The target is a ribbon-helix-helix protein CopG domain-containing protein.

Target sequence: MSSSFSLPKLLVAQIGALVASGHFSSRSDVVKEALRFFLEEKQHFRTAAAVELYRRGQATLTKGAEIASLRPEAFREILRDQGVVLPDTVEWESIG

Starting antibody Fv (heavy chain HC, light chain LC, each numbered sequentially): VH: QVQLQQSGPELVRPGASVKMSCKASGYTSSVYIIHWVKQRPGQALEWIGMILTGEDFITLNQKFRGKATLNVDKSSNTAYMQLSSLTSEDSAVYYCARSSGLIKYWGQGTTLTVSS VL: DIQMTQSPASLSASVGETVTITCRASENINKYLTWYQQKQGKSPQLLVYNANKLLEGVPSRFSGSGSGTQFSLKINSLQPEDFGGYFCQHVFVLPHTFGGGTKLEVK

Co-folded model of the target and the binder:
Amino acid sequence: MSSSFSLPKLLVAQIGALVASGHFSSRSDVVKEALRFFLEEKQHFRTAAAVELYRRGQATLTKGAEIASLRPEAFREILRDQGVVLPDTVEWESIG
Amino acid sequence: QVQLQQSGPELVRPGASVKMSCKASGYTSSVYIIHWVKQRPGQALEWIGMILTGEDFITLNQKFRGKATLNVDKSSNTAYMQLSSLTSEDSAVYYCARSSGLIKYWGQGTTLTVSS
Amino acid sequence: DIQMTQSPASLSASVGETVTITCRASENINKYLTWYQQKQGKSPQLLVYNANKLLEGVPSRFSGSGSGTQFSLKINSLQPEDFGGYFCQHVFVLPHTFGGGTKLEVK
């Protein structure tokens, strides 16, 4: 899935230079790496993204917890704290 | 039957620091969220921040960065908030609140008075 | 941060009247809005979560509605115990900001 963004000319030039220098294989790879670094440095944005993806049905509980870099039980608490109603089936499973 | 017991009222001078507590009781979950909220007399509530216990996950309202510090003592199930460099603007009731499912349980509040 | 604008700031009404309090969010918060009642000198008490879900034990004369950016709390047939403070809070994203509050007073 492709997306487009409007970027300042200097950033576009810097991205192009990184590709031309051989550090990255594509402009898309530069942007992807920059976004990964940003999300790795900002726990609250990782968590915010994970919650929104879960709300949209684009991530499972397990995948959302991975995206947030939280244990599943911690991610469930974040979801509930932000108003998400979770399946109420834990009682059945917790006897195992 | 989650209960939150907050520390008693504080009377302090400008420039000092204060540390208030919020002790959770009534069950033994190792993972929960404690929110801190400020309310000046006759004014709206302000969200200060939260701490997720069992994780190194603290989020502060940018307005309170450098003012508030949040901690938890895991062995006593007690959350702490320290306020530094106190001014008269810090005089307020401070609440802790804990989510249990979609319901929040609130402590009784700690009244802080900063006066010369 | 998402700003919550609550109106009116104060409201006078008689027992038996119906009143409506509103909150507007500066951004789309879906249904992730909570309503609280706060009596003078007391901790807040939850009334409504997720815009329109009434907490168990809250009288049915209270109802919440709205989604997106516009929300309302309606109190039908006011009772003497309903006078006090009311405010909204969103829980869509952090920080969970509050509306400015409404003081509901007896006329």
């Amino acid at each position: 899935m492709s997306s487009s963004f409007s970027l300042p000319k200097l950033l576009v030039a810097q991205i192009g230079a990184l590709v031309a220098s051989g550090h990255f294989s594509s402009r898309s790879d530069v942007v992807k790496e920059a976004l990964r670094f940003f999300l790795e440095e900002k726990q609250h944005f990782r968590t915010a993204a994970a919650v929104e993806l879960y709300r949209r049905g684009q991530a499972t509980l397990t995948k959302g917890a991975e995206i947030a870099s939280l244990r599943p039980e911690a991610f469930r608490e974040i979801l509930r704290d932000q108003g998400v109603v979770l399946p109420d089936t834990v009682e059945w499973e917790s006897i195992g | 039957q989650v209960q939150l017991q907050q520390s008693g009222p504080e009377l302090v001078r400008p420039g000092a620091s204060v540390k208030m507590s919020c002790k959770a009781s009534g069950y033994t979950s190792s993972v929960y969220i404690i929110h801190w909220v400020k309310q000046r007399p006759g004014q709206a509530l302000e969200w200060i921040g939260m701490i997720l216990t069992g994780e190194d996950f603290i989020t502060l309202n940018q307005k309170f960065r450098g003012k508030a510090t949040l901690n938890v003592d895991k062995s006593s199930n007690t959350a702490y908030m320290q306020l530094s460099s106190l001014t008269s603007e810090d005089s307020a009731v401070y609440y802790c609140a804990r989510s249990s499912g979609l319901i929040k349980y609130w402590g009784q509040g700690t009244t802080l008075t900063v006066s010369s | 941060d998402i700003q919550m604008t609550q109106s009116p700031a104060s409201l006078s009404a008689s027992v038996g009247e119906t009143v409506t309090i509103t909150c507007r969010a500066s951004e789309n918060i879906n249904k992730y809005l909570t309503w609280y009642q706060q009596k003078q000198g007391k901790s807040p008490q939850l009334l409504v979560y997720n815009a329109n879900k009434l907490l168990e034990g809250v009288p049915s004369r209270f109802s919440g509605s709205g989604s997106g950016t516009q929300f309302s709390l309606k109190i039908n047939s006011l009772q003497p115990e309903d006078f006090g403070g009311y405010f909204c809070q969103h829980v869509f994203v952090l920080p969970h900001t509050f509306g400015g509050g409404t003081k509901l007073e007896v006329k």

All structures and outcomes below came from structure prediction, and no binding was measured.

## Round 1

HC Met50Val + LC His96Tyr replaced a methionine that grazed target Ile78 and a histidine resting against target Asp81. The variant ranked far lower than the parent sequence, at this point the starting design. It could not be placed reliably on the target. Tyrosine may have been too bulky beside Asp81, though the substitutions were not tested separately.

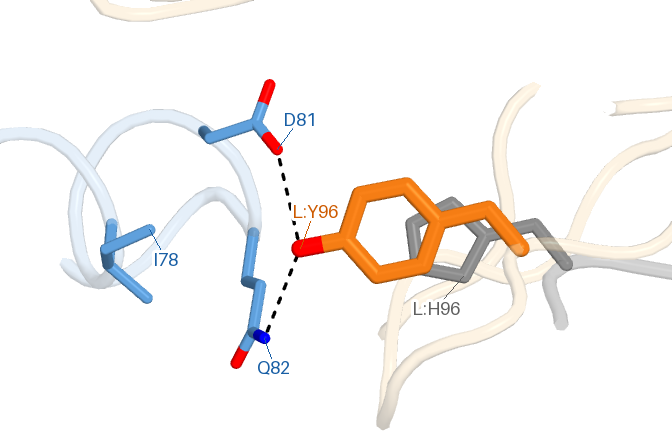
LC His96Tyr near target Ile78, Asp81 and Gln82, with the old side chain gray, the new one orange and target residues blue. These views use one predicted model apiece and draw its polar contacts as dashes; a bond that most other predictions lack is treated as absent in the text.

## Round 2

In HC Gly101Gln + LC Asn50Asp, the glycine had brushed target Arg80 and the asparagine had hydrogen-bonded to the backbone of target Gly83. This pair ranked far lower, and its pose was uncertain. Aspartate cannot donate a hydrogen bond as asparagine can, and glutamine may have crowded the CDR-H3 loop.

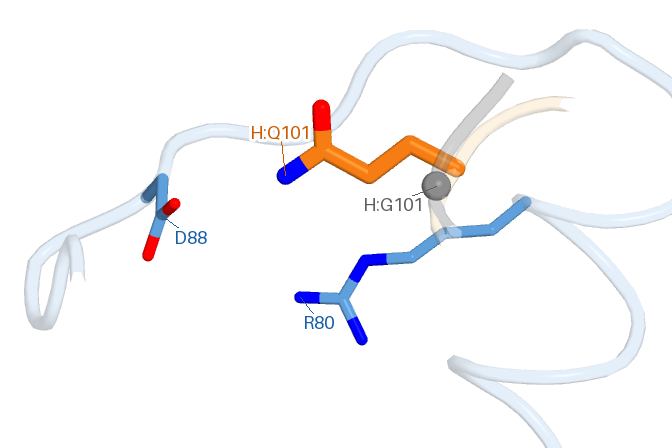
HC Gly101Gln with target Arg80 and Asp88.

## Round 3

LC Phe92Ser + LC His96Arg altered two CDR-L3 residues. Phe92 had lain against target Arg55 and hydrogen-bonded to it through its own backbone, while His96 had touched target Asp81. The result ranked lower, with no dependable binding mode. Arginine complements Asp81 in charge but may have been too long, and serine offered no ring for Arg55.

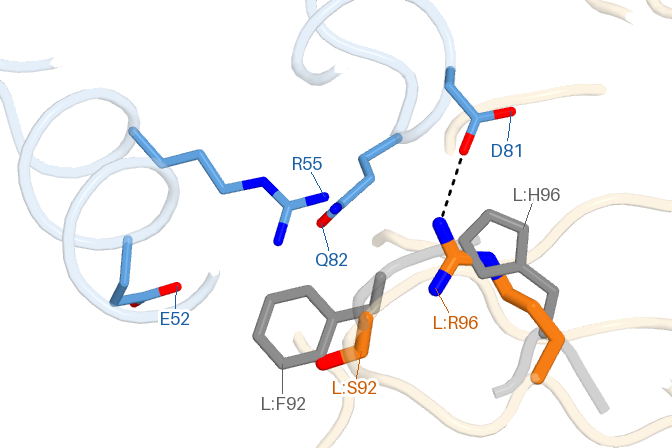
LC Phe92Ser + LC His96Arg with target Glu52, Arg55, Asp81 and Gln82.

## Round 4

HC Leu52Phe + LC Tyr32Thr changed a leucine in contact with target Leu70 and Ile78, and a tyrosine in contact with target Arg55 and Gly83. The design ranked far lower. The prediction gave no trustworthy placement, perhaps because phenylalanine overfilled a hydrophobic patch or threonine was too short to replace the ring.

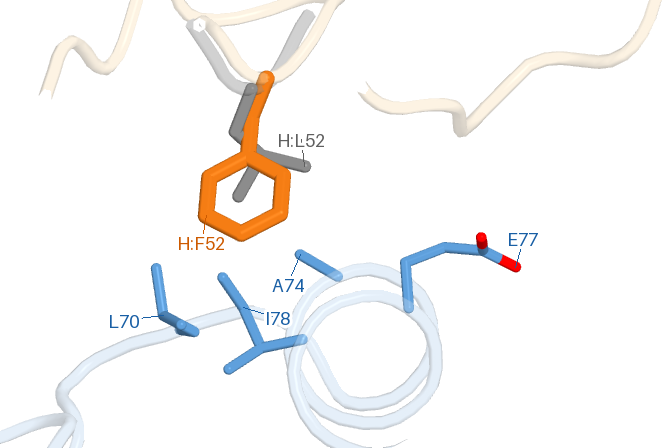
HC Leu52Phe, laid onto the parent's pose, with target Leu70, Ala74, Glu77 and Ile78.

## Round 5

Both residues changed in HC Ser99Asn + LC His96Gln had met target Asp81, the serine by a hydrogen bond and the histidine by close contact. The variant ranked higher and became the parent sequence.

LC Gln96 hydrogen-bonded to both the side chain and the backbone of Asp81. HC Asn99 simply leaned on that aspartate, and HC His35 lost its packing against it. A flexible, neutral amide at LC 96 probably suited the site better than histidine, tyrosine or arginine, although Asn99 may have contributed.

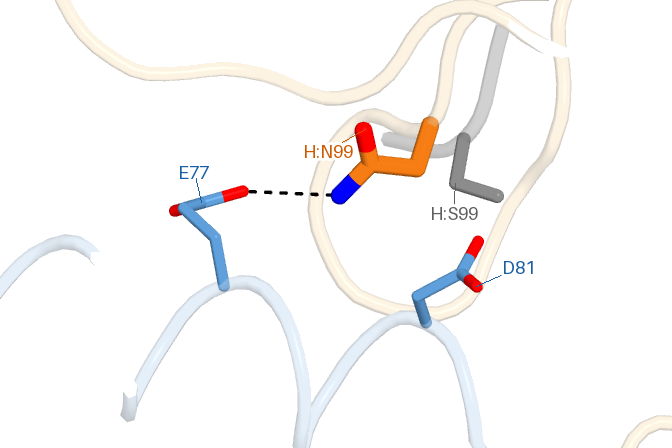
HC Ser99Asn with target Glu77 and Asp81.

## Round 6

HC Val31Glu + LC Val93Tyr replaced a valine sitting against target Glu73 and Ala74 and another at the edge of target Gln82. Together they ranked far lower.

HC Glu31 kept the old contacts and added a salt bridge to target Arg71, which HC Glu55 also pressed against. LC Tyr93 still only skimmed Gln82. Placing a negative charge near target Glu73 and Glu77 may have cost more than the bridge returned.

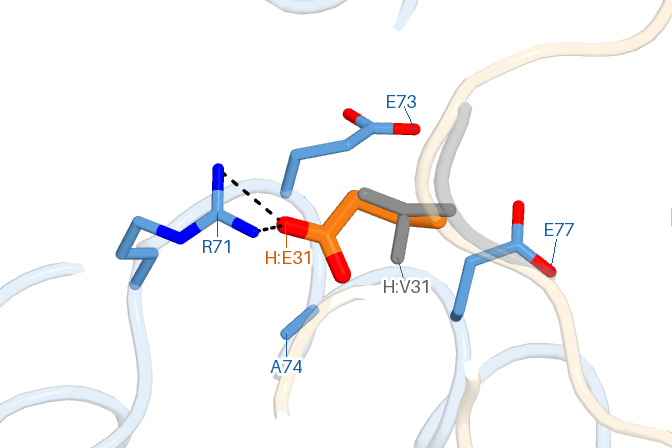
HC Val31Glu with target Arg71, Glu73, Ala74 and Glu77.

## Round 7

HC Gly101Ala + LC Phe92Ser changed the glycine lying marginally against target Arg80 and Glu93, and the phenylalanine covering target Arg55. Compared with the parent sequence, it ranked far lower.

LC Ser92 retained the backbone hydrogen bond to Arg55 but lost the packing. HC Ala101 only brushed Arg80, and the salt bridge from HC Lys104 to target Asp81 disappeared. Losing the ring was a plausible cause, as in round 3, but alanine may also have disturbed CDR-H3.

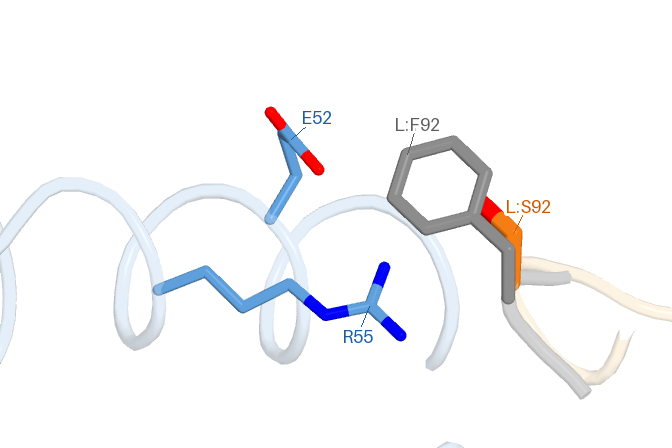
LC Phe92Ser with target Glu52 and Arg55.

## Round 8

Before HC Leu52Ile + LC Asn50Ser, the leucine spanned target Leu70 and Ile78, and the asparagine bonded to the backbone of target Gly83. The new sequence ranked lower.

HC Ile52 reached only Ile78, LC Ser50 made no lasting contact, and HC Phe57 traded target His44 for Leu70. Isoleucine branches closer to the backbone than leucine and serine is shorter than asparagine, so both probably lacked reach.

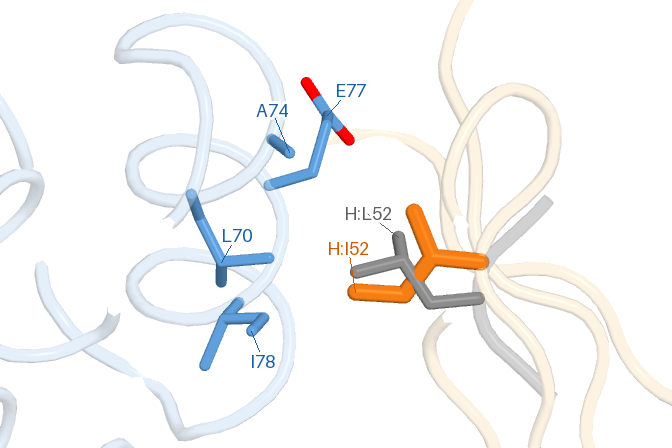
HC Leu52Ile with target Leu70, Ala74, Glu77 and Ile78.

## Round 9

HC Phe57Tyr + HC Thr59Ile involved a CDR-H2 ring nestled among target Gln43, His44, Thr47 and Ile78, and a threonine just within reach of His44. The ranking was about level, so the parent sequence was kept.

Tyr57 held the ring's contacts except His44, which Ile59 took over. HC His35 regained packing with target Asp81, and HC Leu52 reached target Ala74. These small rearrangements apparently brought no net benefit.

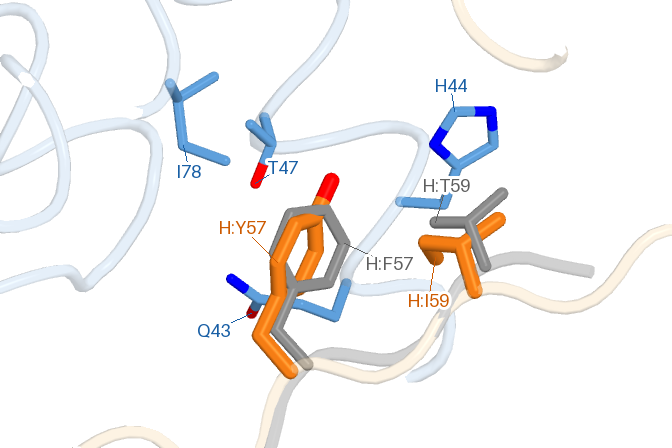
HC Phe57Tyr + HC Thr59Ile with target Gln43, His44, Thr47 and Ile78.

## Round 10

LC Tyr32Asp + LC Val91Leu replaced the tyrosine lying across target Arg55 and Gly83 and the valine beside target Gln82. This combination ranked far lower.

Asp32 formed a salt bridge with Arg55 and still touched Gly83, while Leu91 stayed against Gln82. However, HC Leu102 lost target Arg80 and Gly83, and HC Lys104 lost its bridge to target Asp81. The missing ring or the larger leucine may have unseated the neighbouring CDR-H3.

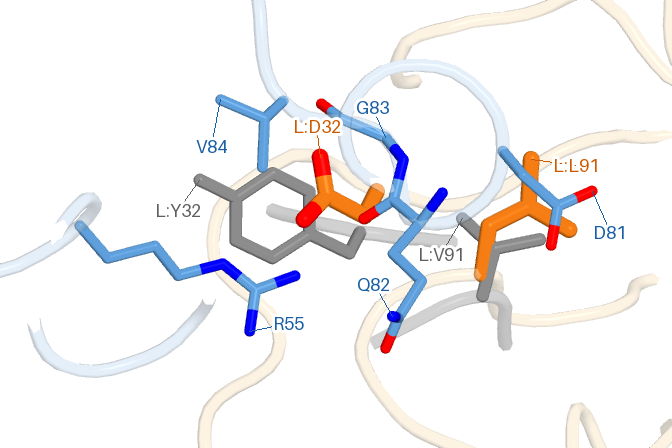
LC Tyr32Asp + LC Val91Leu with target Arg55, Asp81, Gln82, Gly83 and Val84.

## Round 11

HC Phe57Tyr + HC Lys104Arg changed the ring among target Gln43, His44, Thr47 and Ile78, and the lysine salt-bridged to target Asp81. Ranking higher, this variant was adopted as the parent sequence.

Tyr57 preserved all the ring's contacts. Arg104 kept the bridge and added a hydrogen bond to the Asp81 backbone, while HC His35 replaced HC Asn99 in packing against that residue. Arginine's broad, hydrogen-bonding tip was the likelier source of the gain, since Tyr57 brought none in round 9, albeit with a different partner.

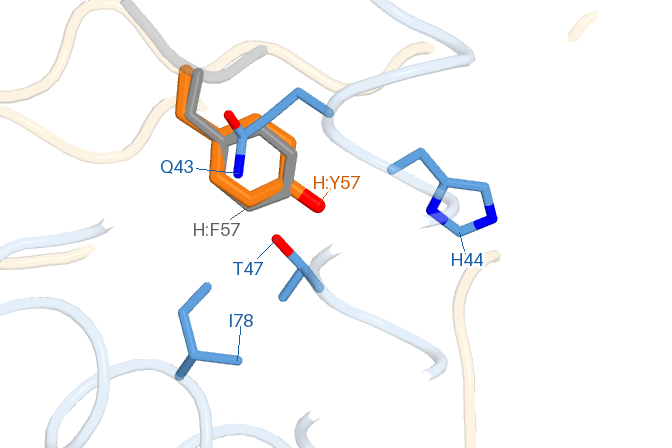
HC Phe57Tyr, with the old binder laid onto the new pose, beside target Gln43, His44, Thr47 and Ile78.

## Round 12

HC Ile58Gly + LC Phe92Tyr paired a position lacking stable target contact with the ring on target Arg55. The design ranked much the same and was not carried forward.

HC Gly58 stayed out of contact. LC Tyr92 kept the packing and backbone bond to Arg55 and added a hydrogen bond to target Glu52. Alongside the serine results, this suggested that the ring mattered more than an extra hydroxyl.

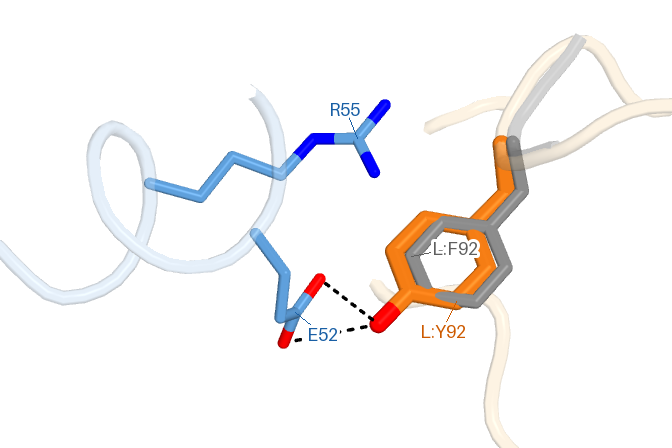
LC Phe92Tyr with target Glu52 and Arg55.

## Round 13

HC Val31Glu + LC Tyr32Glu replaced the valine touching target Glu73, Ala74 and Glu77 and the tyrosine touching target Arg55 and Gly83. The variant ranked far lower, and its position on the target was unresolved. Repulsion from the target's glutamates and loss of the LC ring were both plausible reasons, consistent with rounds 4, 6 and 10.

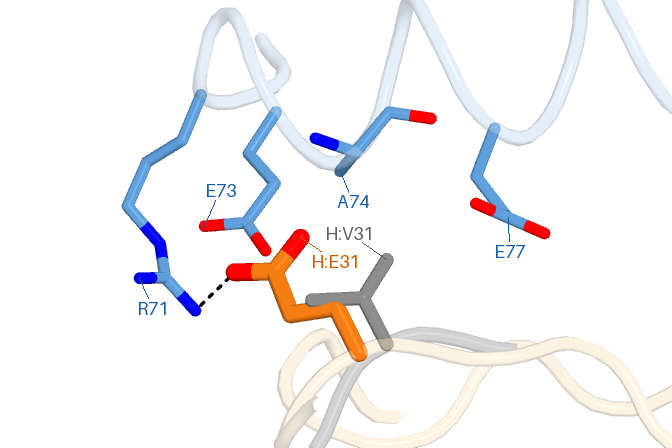
HC Val31Glu with target Arg71, Glu73, Ala74 and Glu77.

## Round 14

In HC Glu55Thr + LC Leu94Tyr, the glutamate had touched target Leu70 and Ala74 and held target Arg71 by a salt bridge and a bond to its backbone. The leucine had rested on target His44. This pair ranked higher and gave the next parent sequence.

HC Thr55 kept only Leu70. LC Tyr94 hydrogen-bonded to target Asp81 and lay against target Gln82. HC Tyr57 gained a hydrogen bond to His44, and LC Gln96 lost its bond to the Asp81 side chain. The new tyrosine contacts may have outweighed the lost bridge, or removing a negative charge near an acidic helix may itself have helped.

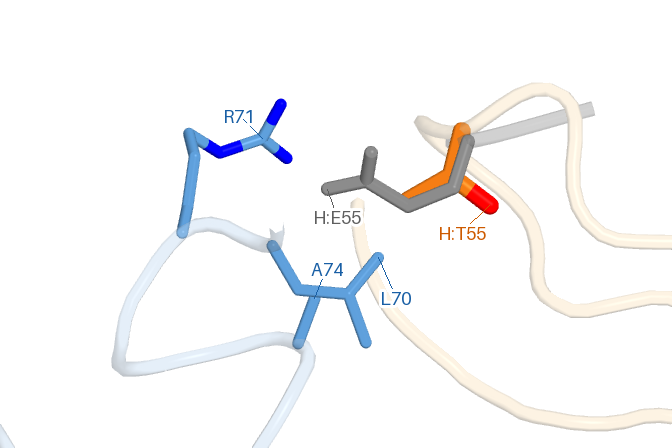
HC Glu55Thr with target Leu70, Arg71 and Ala74.

## Round 15

HC Ile33Leu + HC Gly101Leu changed an isoleucine set against target Glu77, Ile78 and Asp81, and the glycine near target Arg80. The result ranked lower than the parent sequence.

Leu33 lost Glu77, and Leu101 still only grazed Arg80. Every replacement of Gly101 came in a lower-ranking pair, so the loop may need glycine's flexibility, though the contacts did not establish this.

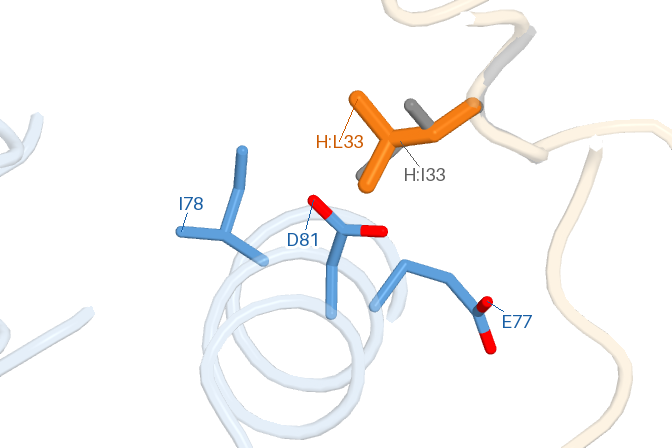
HC Ile33Leu with target Glu77, Ile78 and Asp81.

## Final design

The best design came from round 14. It carried HC Glu55Thr + Phe57Tyr + Ser99Asn + Lys104Arg and LC Leu94Tyr + His96Gln, and ranked far higher than the start, with a confidently predicted interface.

Final sequence: VH: QVQLQQSGPELVRPGASVKMSCKASGYTSSVYIIHWVKQRPGQALEWIGMILTGTDYITLNQKFRGKATLNVDKSSNTAYMQLSSLTSEDSAVYYCARNSGLIRYWGQGTTLTVSS VL: DIQMTQSPASLSASVGETVTITCRASENINKYLTWYQQKQGKSPQLLVYNANKLLEGVPSRFSGSGSGTQFSLKINSLQPEDFGGYFCQHVFVYPQTFGGGTKLEVK

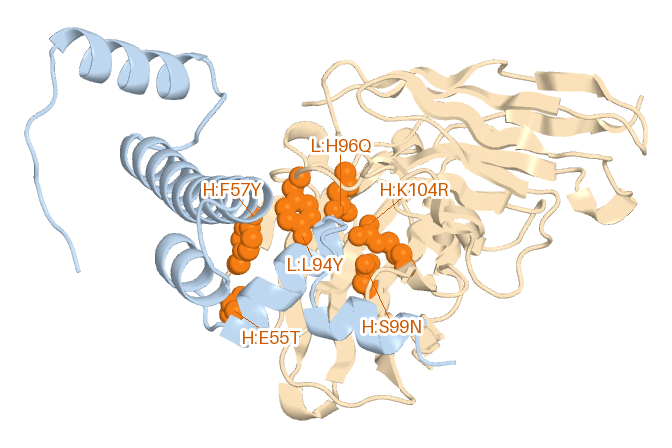
The final complex, with the target pale blue, the binder pale orange and side chains that differ from the start as orange spheres.

## What the target wants

The predictions favored surrounding target Asp81 with hydrogen-bond donors: HC His35, HC Arg104, LC Tyr94 and LC Gln96. Every higher-ranking round added a hydrogen bond to this residue. Nearby, they favored an amide at LC 50 for the target Gly83 backbone, with LC Val91 against target Gln82 and HC Leu102 against target Arg80 and Gly83.

Aromatic rings were preferred at LC 32 and LC 92, against target Arg55, and HC Tyr57 suited the surface around target His44. The patch around target Leu70 and Ile78 favored the original aliphatic shapes of HC Ile33 and Leu52. At the edges, HC Gly54 bonded through its backbone to target Arg71, and framework HC Arg65 bridged target Glu40 and Glu41, though neither was varied.

The predictions disfavored acidic residues at HC 31, LC 32 and LC 50, even where a salt bridge formed. They also went against loss of either LC ring at Arg55, tyrosine or arginine at LC 96, and replacement of HC Gly101. All substitutions were made in pairs, so these preferences for individual positions remain inferences.